# Side-chain changes in a nanobody against a Haloactinopolyspora alba protein

Target, a pyridoxamine 5'-phosphate oxidase N-terminal domain-containing protein (possibly just one domain of it): MIPVSYVLEGSDLILATATRSRTMANVRATGRARVAIGSTDDVVMIDGQVAVVPVADMDPDTADAYAVVSHDPRVMPGFEYLRLAPSRIQVWNGFHEFGGRTVMADSQWLSRPVD

Starting nanobody: QVQLVETGGGLVQAGGSLRLSCVASGGLSSLLGIGWFRQAPGKERDFVAGIILRTDKTYYQDSVKGRFTISRDNAKNTVYLQMNSLKPEDTAVYYCKAHDGSPGRYSPDNDVWGRGTLVTVSS

Backbone model:
């Protein structure tokens, strides 16, 4: 599990990956992804539906934002964006919290996190 | 190419404040944006805060929202990171990165990094 750079667009996460990656193959096969955000000590795991957004179709302001927080897929051959709509979010705070806490399930925020 | 110099790092007690500066040689007007990143010992370099220079739209890592503020001063060709309510986990080398993402002119060298400035937060 490797932390990944992202930009928020509304409630969606914008990510990028290589078109020949295992990640892209899984997205094309399932329409879903699980991503890790944060450091190895403080991790947020997000599951959800994913759409591939070709570089040519991405909103320019969103693409600019992504380039500032990470790198620029628009000039990297063989890269595309992914739009992740979260359906489940789990949070870990280092190794002191081995089971994590679920803070979103079924695309809805929980009023109390569930282990 | 643009060169970046970070200043303002140092030792501070938890709860304290520091302001980092990123001075861009050649000015800010040709840049898409400036981002602050940090790297703690033994960890990967992580995004902290960024600003789109055309629009002043800002972005923050969740762990620093409400504590850190990114801003700029065009007259001084400088982007600042105001860090308040500092915690020991904020200890890292802080880097600024400039991105010139003009369409058709992008190259691997469009991302320019500064040398970094050390921030140490003691308990």
């Amino acid at each position: 599990m490797i932390p990944v750079s992202y930009v928020l667009e509304g409630s969606d996460l914008i990510l990028a990956t290589a078109t020949r990656s295992r990640t892209m193959a899984n997205v094309r096969a399932t329409g879903r992804a699980r991503v890790a955000i944060g450091s190895t000590d403080d991790v947020v795991m997000i599951d959800g539906q994913v759409a591939v957004v070709p570089v040519a179709d991405m909103d320019p302001d969103t693409a600019d934002a992504y380039a500032v927080v990470s790198h620029d897929p628009r000039v990297m051959p063989g890269f595309e964006y992914l739009r992740l709509a979260p359906s489940r979010i789990q949070v870990w705070n280092g190794f002191h919290e081995f089971g994590g806490r679920t803070v979103m399930a079924d695309s809805q925020w929980l009023s109390r996190p569930v282990d | 190419q643009v060169q970046l110099v970070e200043t303002g790092g140092g030792l501070v007690q938890a709860g304290g404040s520091l302001r980092l500066s990123c001075v861009a040689s050649g000015g800010l007007s040709s840049l898409l944006g400036i981002g602050w990143f940090r790297q703690a010992p033994g960890k990967e370099r992580d995004f902290v805060a960024g600003i789109i220079l055309r629009t002043d739209k800002t972005y923050y890592q969740d762990s620093v929202k409400g504590r850190f503020t990114i801003s700029r001063d065009n007259a001084k060709n400088t982007v600042y990171l105001q860090m308040n309510s500092l915690k020991p986990e904020d200890t890292a080398v802080y880097y600024c990165k400039a991105h010139d993402g003009s369409p058709g002119r992008y190259s691997p060298d469009n991302d320019v990094w500064g040398r970094g400035t050390l921030v140490t937060v003691s308990s």

The site centres on a target helix carrying acidic Asp61 and Asp64, followed by nonpolar Ala65, Ala67, Val68 and Val69. The next loop holds Ser70, Asp72, Arg74, Val75 and Met76.

At the start, the nanobody's framework residues Phe37 and Phe47 cover Val69. CDR2 lies along the helix, with Arg54 pairing with Asp61 and Asp64, while CDR3 reaches the loop. Numbering is sequential along each chain, with no antibody scheme.

All structures and binding effects here come from computation, not measurement. Each mutant is built on the current lead and compared with it.

## His99Val

Predicted affinity increases. In CDR3, His99 touches target Ala67 and hydrogen-bonds to Asp72. Valine gives up Asp72, keeps Ala67 and reaches Val68, so nonpolar contact with the helix seems worth more here than the hydrogen bond. This mutant becomes the current lead.

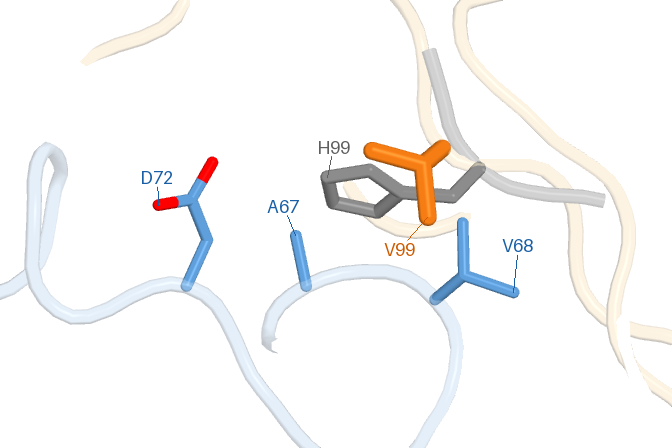
His99Val, with the old side chain in gray, the new one in orange, and target Ala67, Val68 and Asp72 in blue. Only one of the repeated predictions is pictured each time, with dashes for its possible hydrogen bonds; only those that persist from model to model count as bonds in the text.

## Leu53Phe

This mutant is a better predicted binder, and the change is kept. Neither side chain at this CDR2 position holds a lasting contact with the target, so the effect is probably indirect. The pose shifts: binder Phe47 and Tyr59 meet Val68, and Lys57 forms a salt bridge with Asp61, while Lys97 loses its hydrogen bond to the Ala67 backbone.

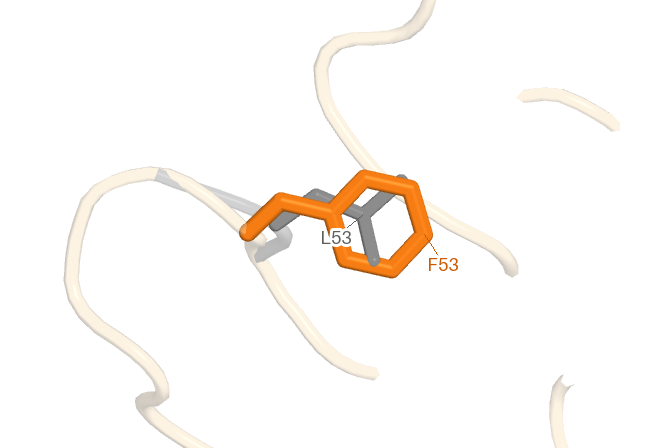
Leu53Phe, with the old binder laid onto the new pose and no target residue near enough to draw.

## Thr55Ile and Val99Ile

Predicted affinity decreases sharply. Position 55 in CDR2 only grazes target Asp64, before and after. Val99 touches just Ala67 in the current lead, and isoleucine adds Val68, but binder Lys57 loses its salt bridge with Asp61. The pair is discarded, and this mutant cannot separate their effects.

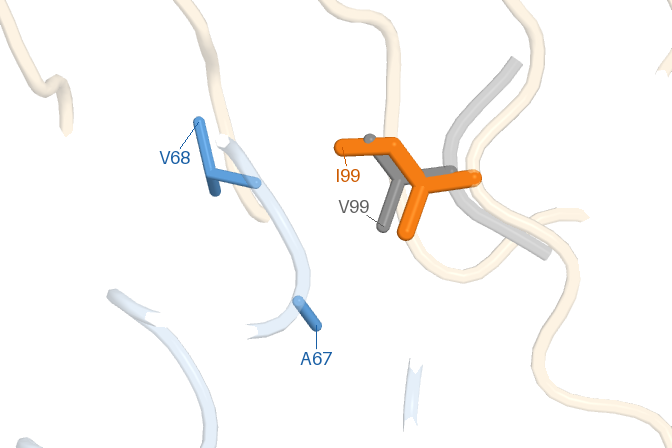
Val99Ile beside target Ala67 and Val68.

## Lys57Pro and Arg105Tyr

The result is expected to be a much weaker binder, with no reliable placement on the target. Proline removes the CDR2 charge that pairs with target Asp61 and also restricts the backbone. Arg105 in CDR3 has no lasting target contact to lose. The first change is the easier to rationalize, but either could be responsible.

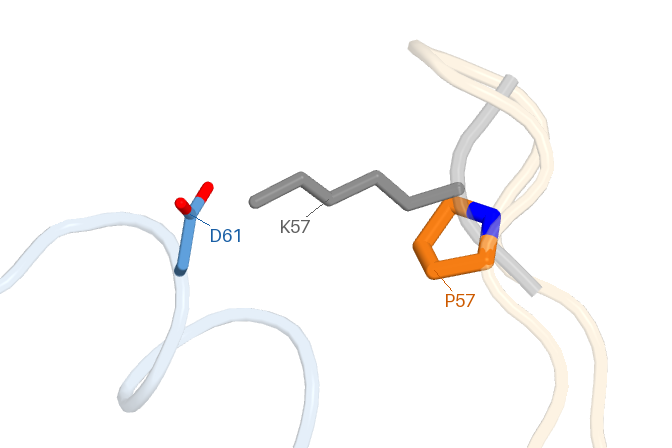
Lys57Pro beside target Asp61.

## Gly33Ser

Predicted affinity decreases steeply, and the docking becomes uncertain. Gly33 in CDR1 makes no persistent target contact, so contacts do not explain this. The loop may need a backbone shape that favors glycine, or may lack room for a side chain.

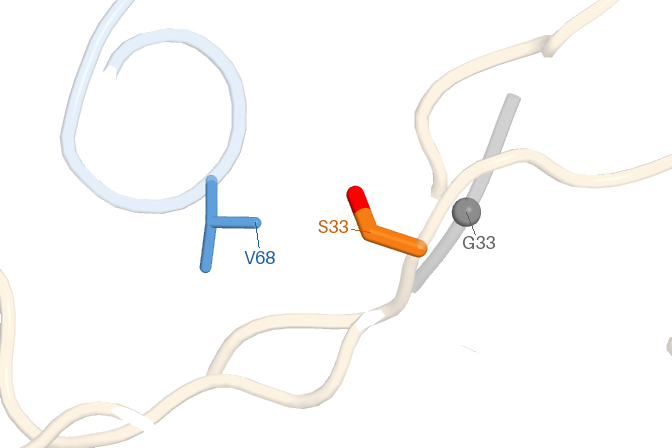
Gly33Ser near target Val68.

## Ser107Thr

Predicted affinity is essentially unchanged. Neither residue engages the target from this CDR3 position. The neighboring Pro108 loses contact with target Met76 at no evident cost, and the current lead stays.

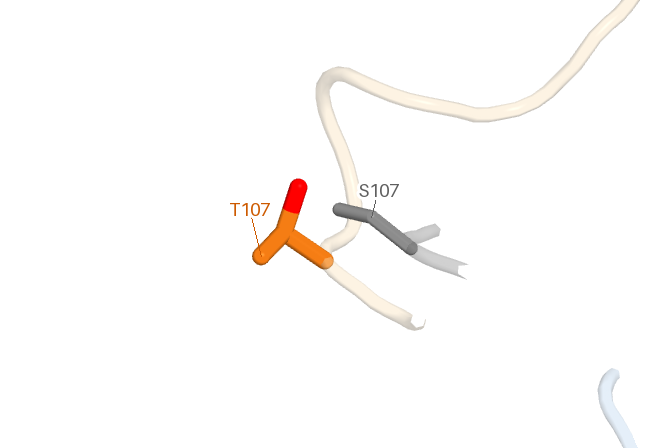
Ser107Thr, with no target residue close enough to show.

## Tyr59Leu and Val99Ile

This pair gives a poorer predicted binder. Leucine at CDR2 position 59 touches target Ala65 and Val68, as tyrosine does, and Ile99 again adds Val68. Elsewhere in the binder, Ile52 gains Ala65 and Arg54 pairs with Asp61, while Pro103 leaves Val75.

The contacts offer no clear cause. Both mutants containing Ile99 fall short, but it is never tested alone.

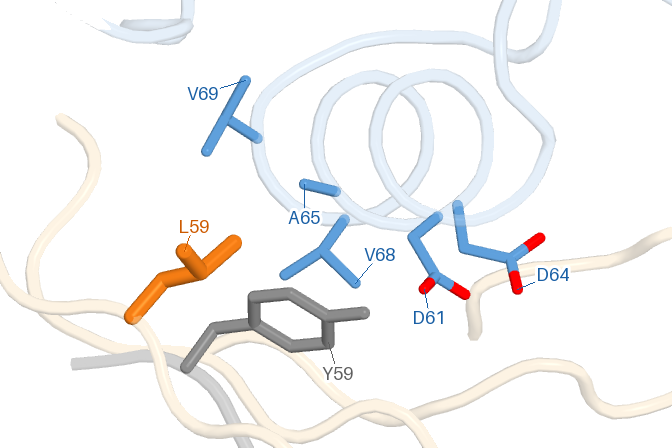
Tyr59Leu with target Asp61, Asp64, Ala65, Val68 and Val69.

## Thr55Val

Predicted affinity decreases by a large margin. Valine is about the size of threonine but lacks its hydroxyl, and the faint contact with target Asp64 disappears. The pose shifts, breaking the salt bridge from binder Lys57 to Asp61 and pulling Tyr59 off Val68 and Pro103 off Val75. Leu32 gains Asp64, Ile52 gains Ala65 and Arg54 gains Asp61, apparently without compensating.

Together with the earlier Thr55Ile mutant, this suggests that a polar group matters beside the acidic end of the helix.

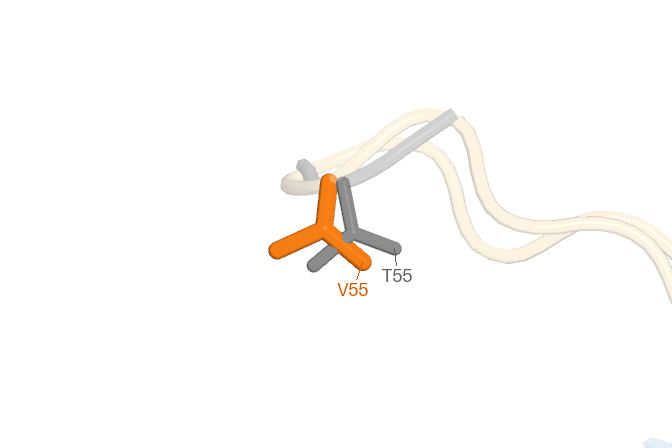
Thr55Val, with the old binder laid onto the new pose and no target residue within drawing range.

## Gly101Ile

The mutant is expected to be a weaker binder. Gly101 in CDR3 brushes target Asp72 and Val75, whereas isoleucine finds no stable contact. The pose moves, with the same gains for Leu32, Ile52 and Arg54 as in the previous mutant. However, Phe47 loses Val68, Ile52 loses Asp64 and Lys57 loses Asp61. A branched side chain may disturb the shape of the loop.

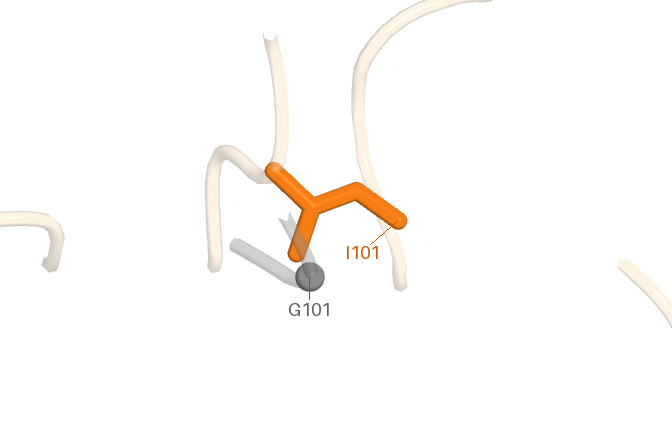
Gly101Ile, with the old binder laid onto the new pose and no target residue close enough to appear.

## Gly50Leu and Ile52Thr

Predicted affinity increases with these CDR2 changes. Gly50 hardly reaches target Val68, while leucine sits against both Ala65 and Val68. Position 52 moves from Asp64 and Val68 to Asp64 and Ala65.

In the shifted pose, binder Leu32 meets Asp64 and Arg54 lies against Pro60 and Asp61. Phe47 and Tyr59 release Val68, and the bridge from Lys57 to Asp61 goes. Leucine plausibly fills a gap over the nonpolar patch while the smaller, polar threonine suits the acidic edge, though neither change is isolated. Both enter the current lead.

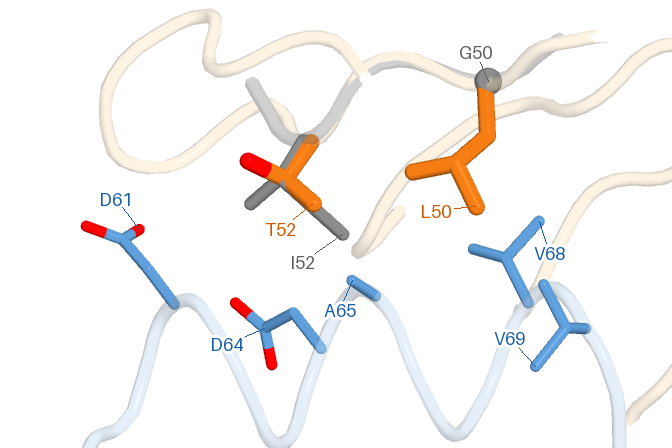
Gly50Leu and Ile52Thr with target Asp61, Asp64, Ala65, Val68 and Val69, the old binder laid onto the new pose.

## Arg54Leu

This is a far poorer predicted binder, and it has no dependable pose. Arg54 in CDR2 rests against target Pro60 and Asp61 and forms a salt bridge with Asp64, although it also sits near the positive Arg74. Leucine removes that possible repulsion along with the salt bridge, so the attraction appears to matter more.

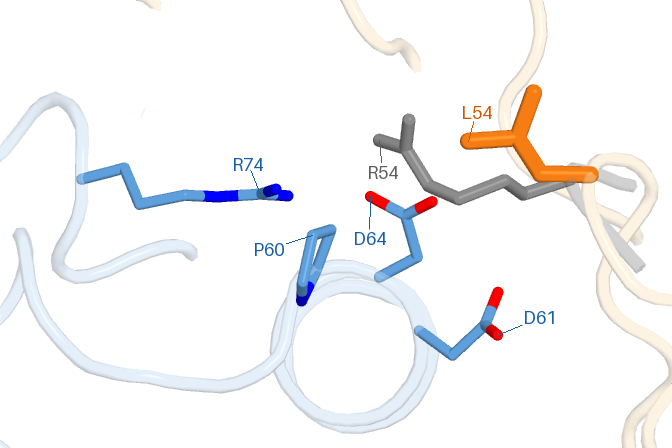
Arg54Leu laid onto the earlier design's pose, with target Pro60, Asp61, Asp64 and Arg74.

## Arg54Trp and Lys97Trp

Predicted affinity again decreases sharply, with no trustworthy complex. Besides removing Arg54, this replaces CDR3 Lys97, which touches target Val68 and hydrogen-bonds to the backbone of Val68 and Ser70. Bulky, neutral tryptophan is a poor substitute for either charged side chain. Since losing Arg54 is already costly by itself, the share due to Lys97Trp is unknown.

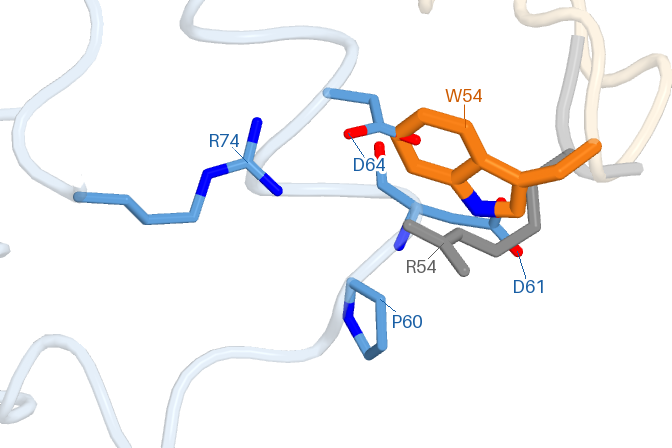
Arg54Trp laid onto the earlier design's pose, with target Pro60, Asp61, Asp64 and Arg74.

## Leu50Phe

A much weaker binder is expected. Phenylalanine keeps leucine's contacts with target Ala65 and Val68 and adds Asp64, while binder Phe47 regains Val68. But Thr52 leaves Asp64 and Ala65 to hydrogen-bond with Asp61, and Lys97 loses its bond to the Ser70 backbone. The ring is probably too large for this space and displaces its neighbors.

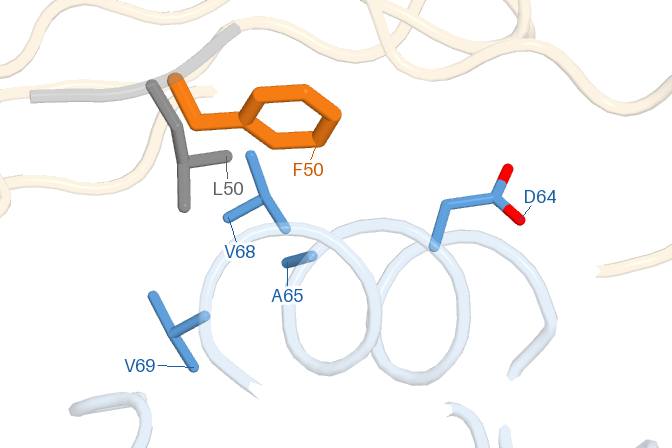
Leu50Phe with target Asp64, Ala65, Val68 and Val69.

## Gly35Asn

Predicted affinity decreases greatly. Gly35 in CDR1 only skims target Val68, and asparagine presses against it. Binder Lys97 loses its packing with Val68, Leu32 with Asp64, and Arg54 with Asp61. A polar amide against a valine probably crowds the interface with little in return.

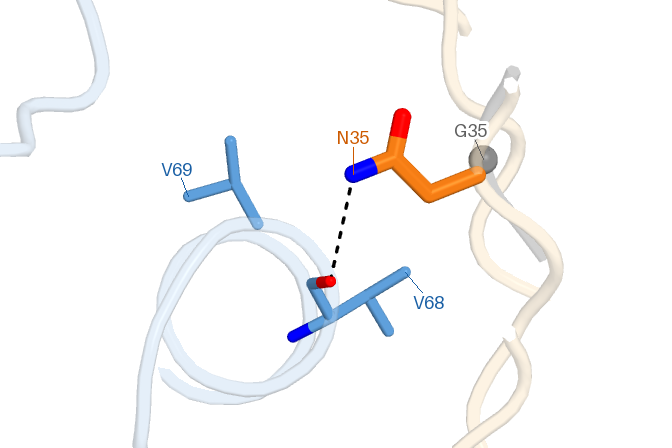
Gly35Asn beside target Val68 and Val69.

## Leu32Ile

The mutant is a comparable predicted binder. Both isomers touch target Asp64 from CDR1, and binder Arg54 loses its contact with Asp61 without an evident penalty. The current lead keeps leucine.

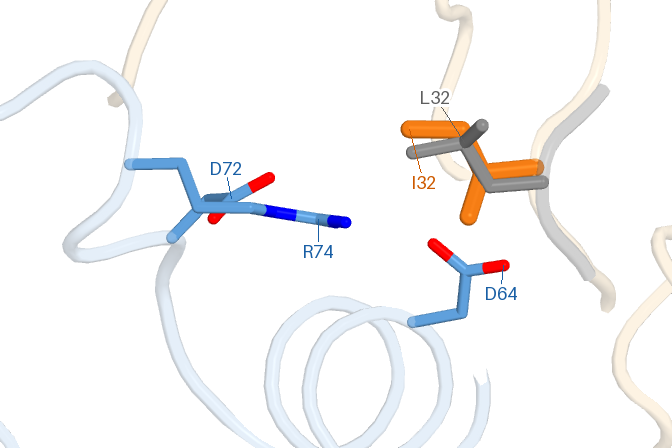
Leu32Ile with target Asp64, Asp72 and Arg74.

## Tyr106His

Predicted affinity holds about level. Tyr106 in CDR3 makes only glancing contact with target Val75, whereas histidine lies against Val75 and Asp72 and hydrogen-bonds to the latter. The bond may merely replace hydrogen bonds to water, and the change is not kept.

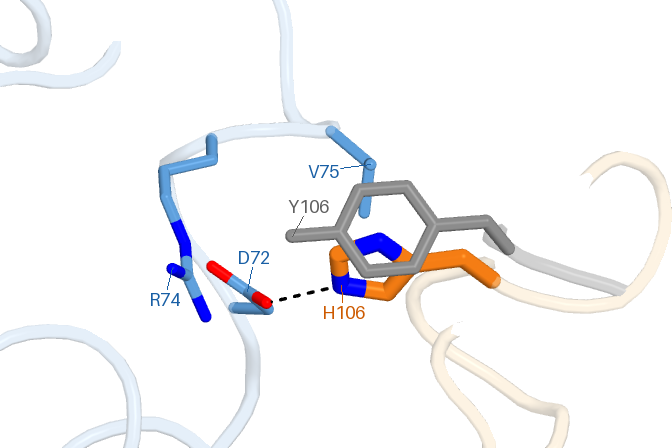
Tyr106His with target Asp72, Arg74 and Val75.

## The resulting design

The best design carries Gly50Leu, Ile52Thr, Leu53Phe and His99Val. It is expected to be a much stronger binder than the starting nanobody, and its interface is predicted with confidence.

Final sequence: QVQLVETGGGLVQAGGSLRLSCVASGGLSSLLGIGWFRQAPGKERDFVALITFRTDKTYYQDSVKGRFTISRDNAKNTVYLQMNSLKPEDTAVYYCKAVDGSPGRYSPDNDVWGRGTLVTVSS

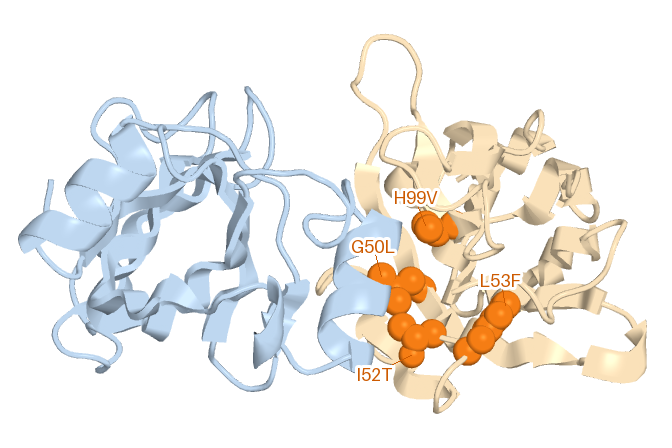
The whole complex, with the target in pale blue, the binder in pale orange, and side chains that differ from the start as orange spheres.

## What this target wants

The predictions favor well-fitted nonpolar side chains over the target's Ala65, Ala67, Val68 and Val69. Binder Leu50 and Val99 cover the first three, and Phe37 and Phe47 cover Val69. Phe53 is also favored, apparently indirectly.

At the acidic end of the helix, they favor positive and small polar residues. Arg54 pairs with target Asp64, Thr52 sits alongside, and Thr55 hydrogen-bonds to Asp61 in the final model. At the other end, Lys97 bonds to the backbone of Val68 and Ser70. Binder Lys57 and Tyr59 also reach target Glu9 on a nearby strand, though the value of those contacts is untested.

The changes to avoid are nonpolar replacements at binder positions 54 and 55, phenylalanine at 50, and added bulk at Gly33, Gly35 or Gly101. Similar residues are tolerated at 32, 106 and 107. A hydrogen bond to target Asp72 brings no predicted advantage from either position 99 or 106, so fit against the helix looks like the higher priority.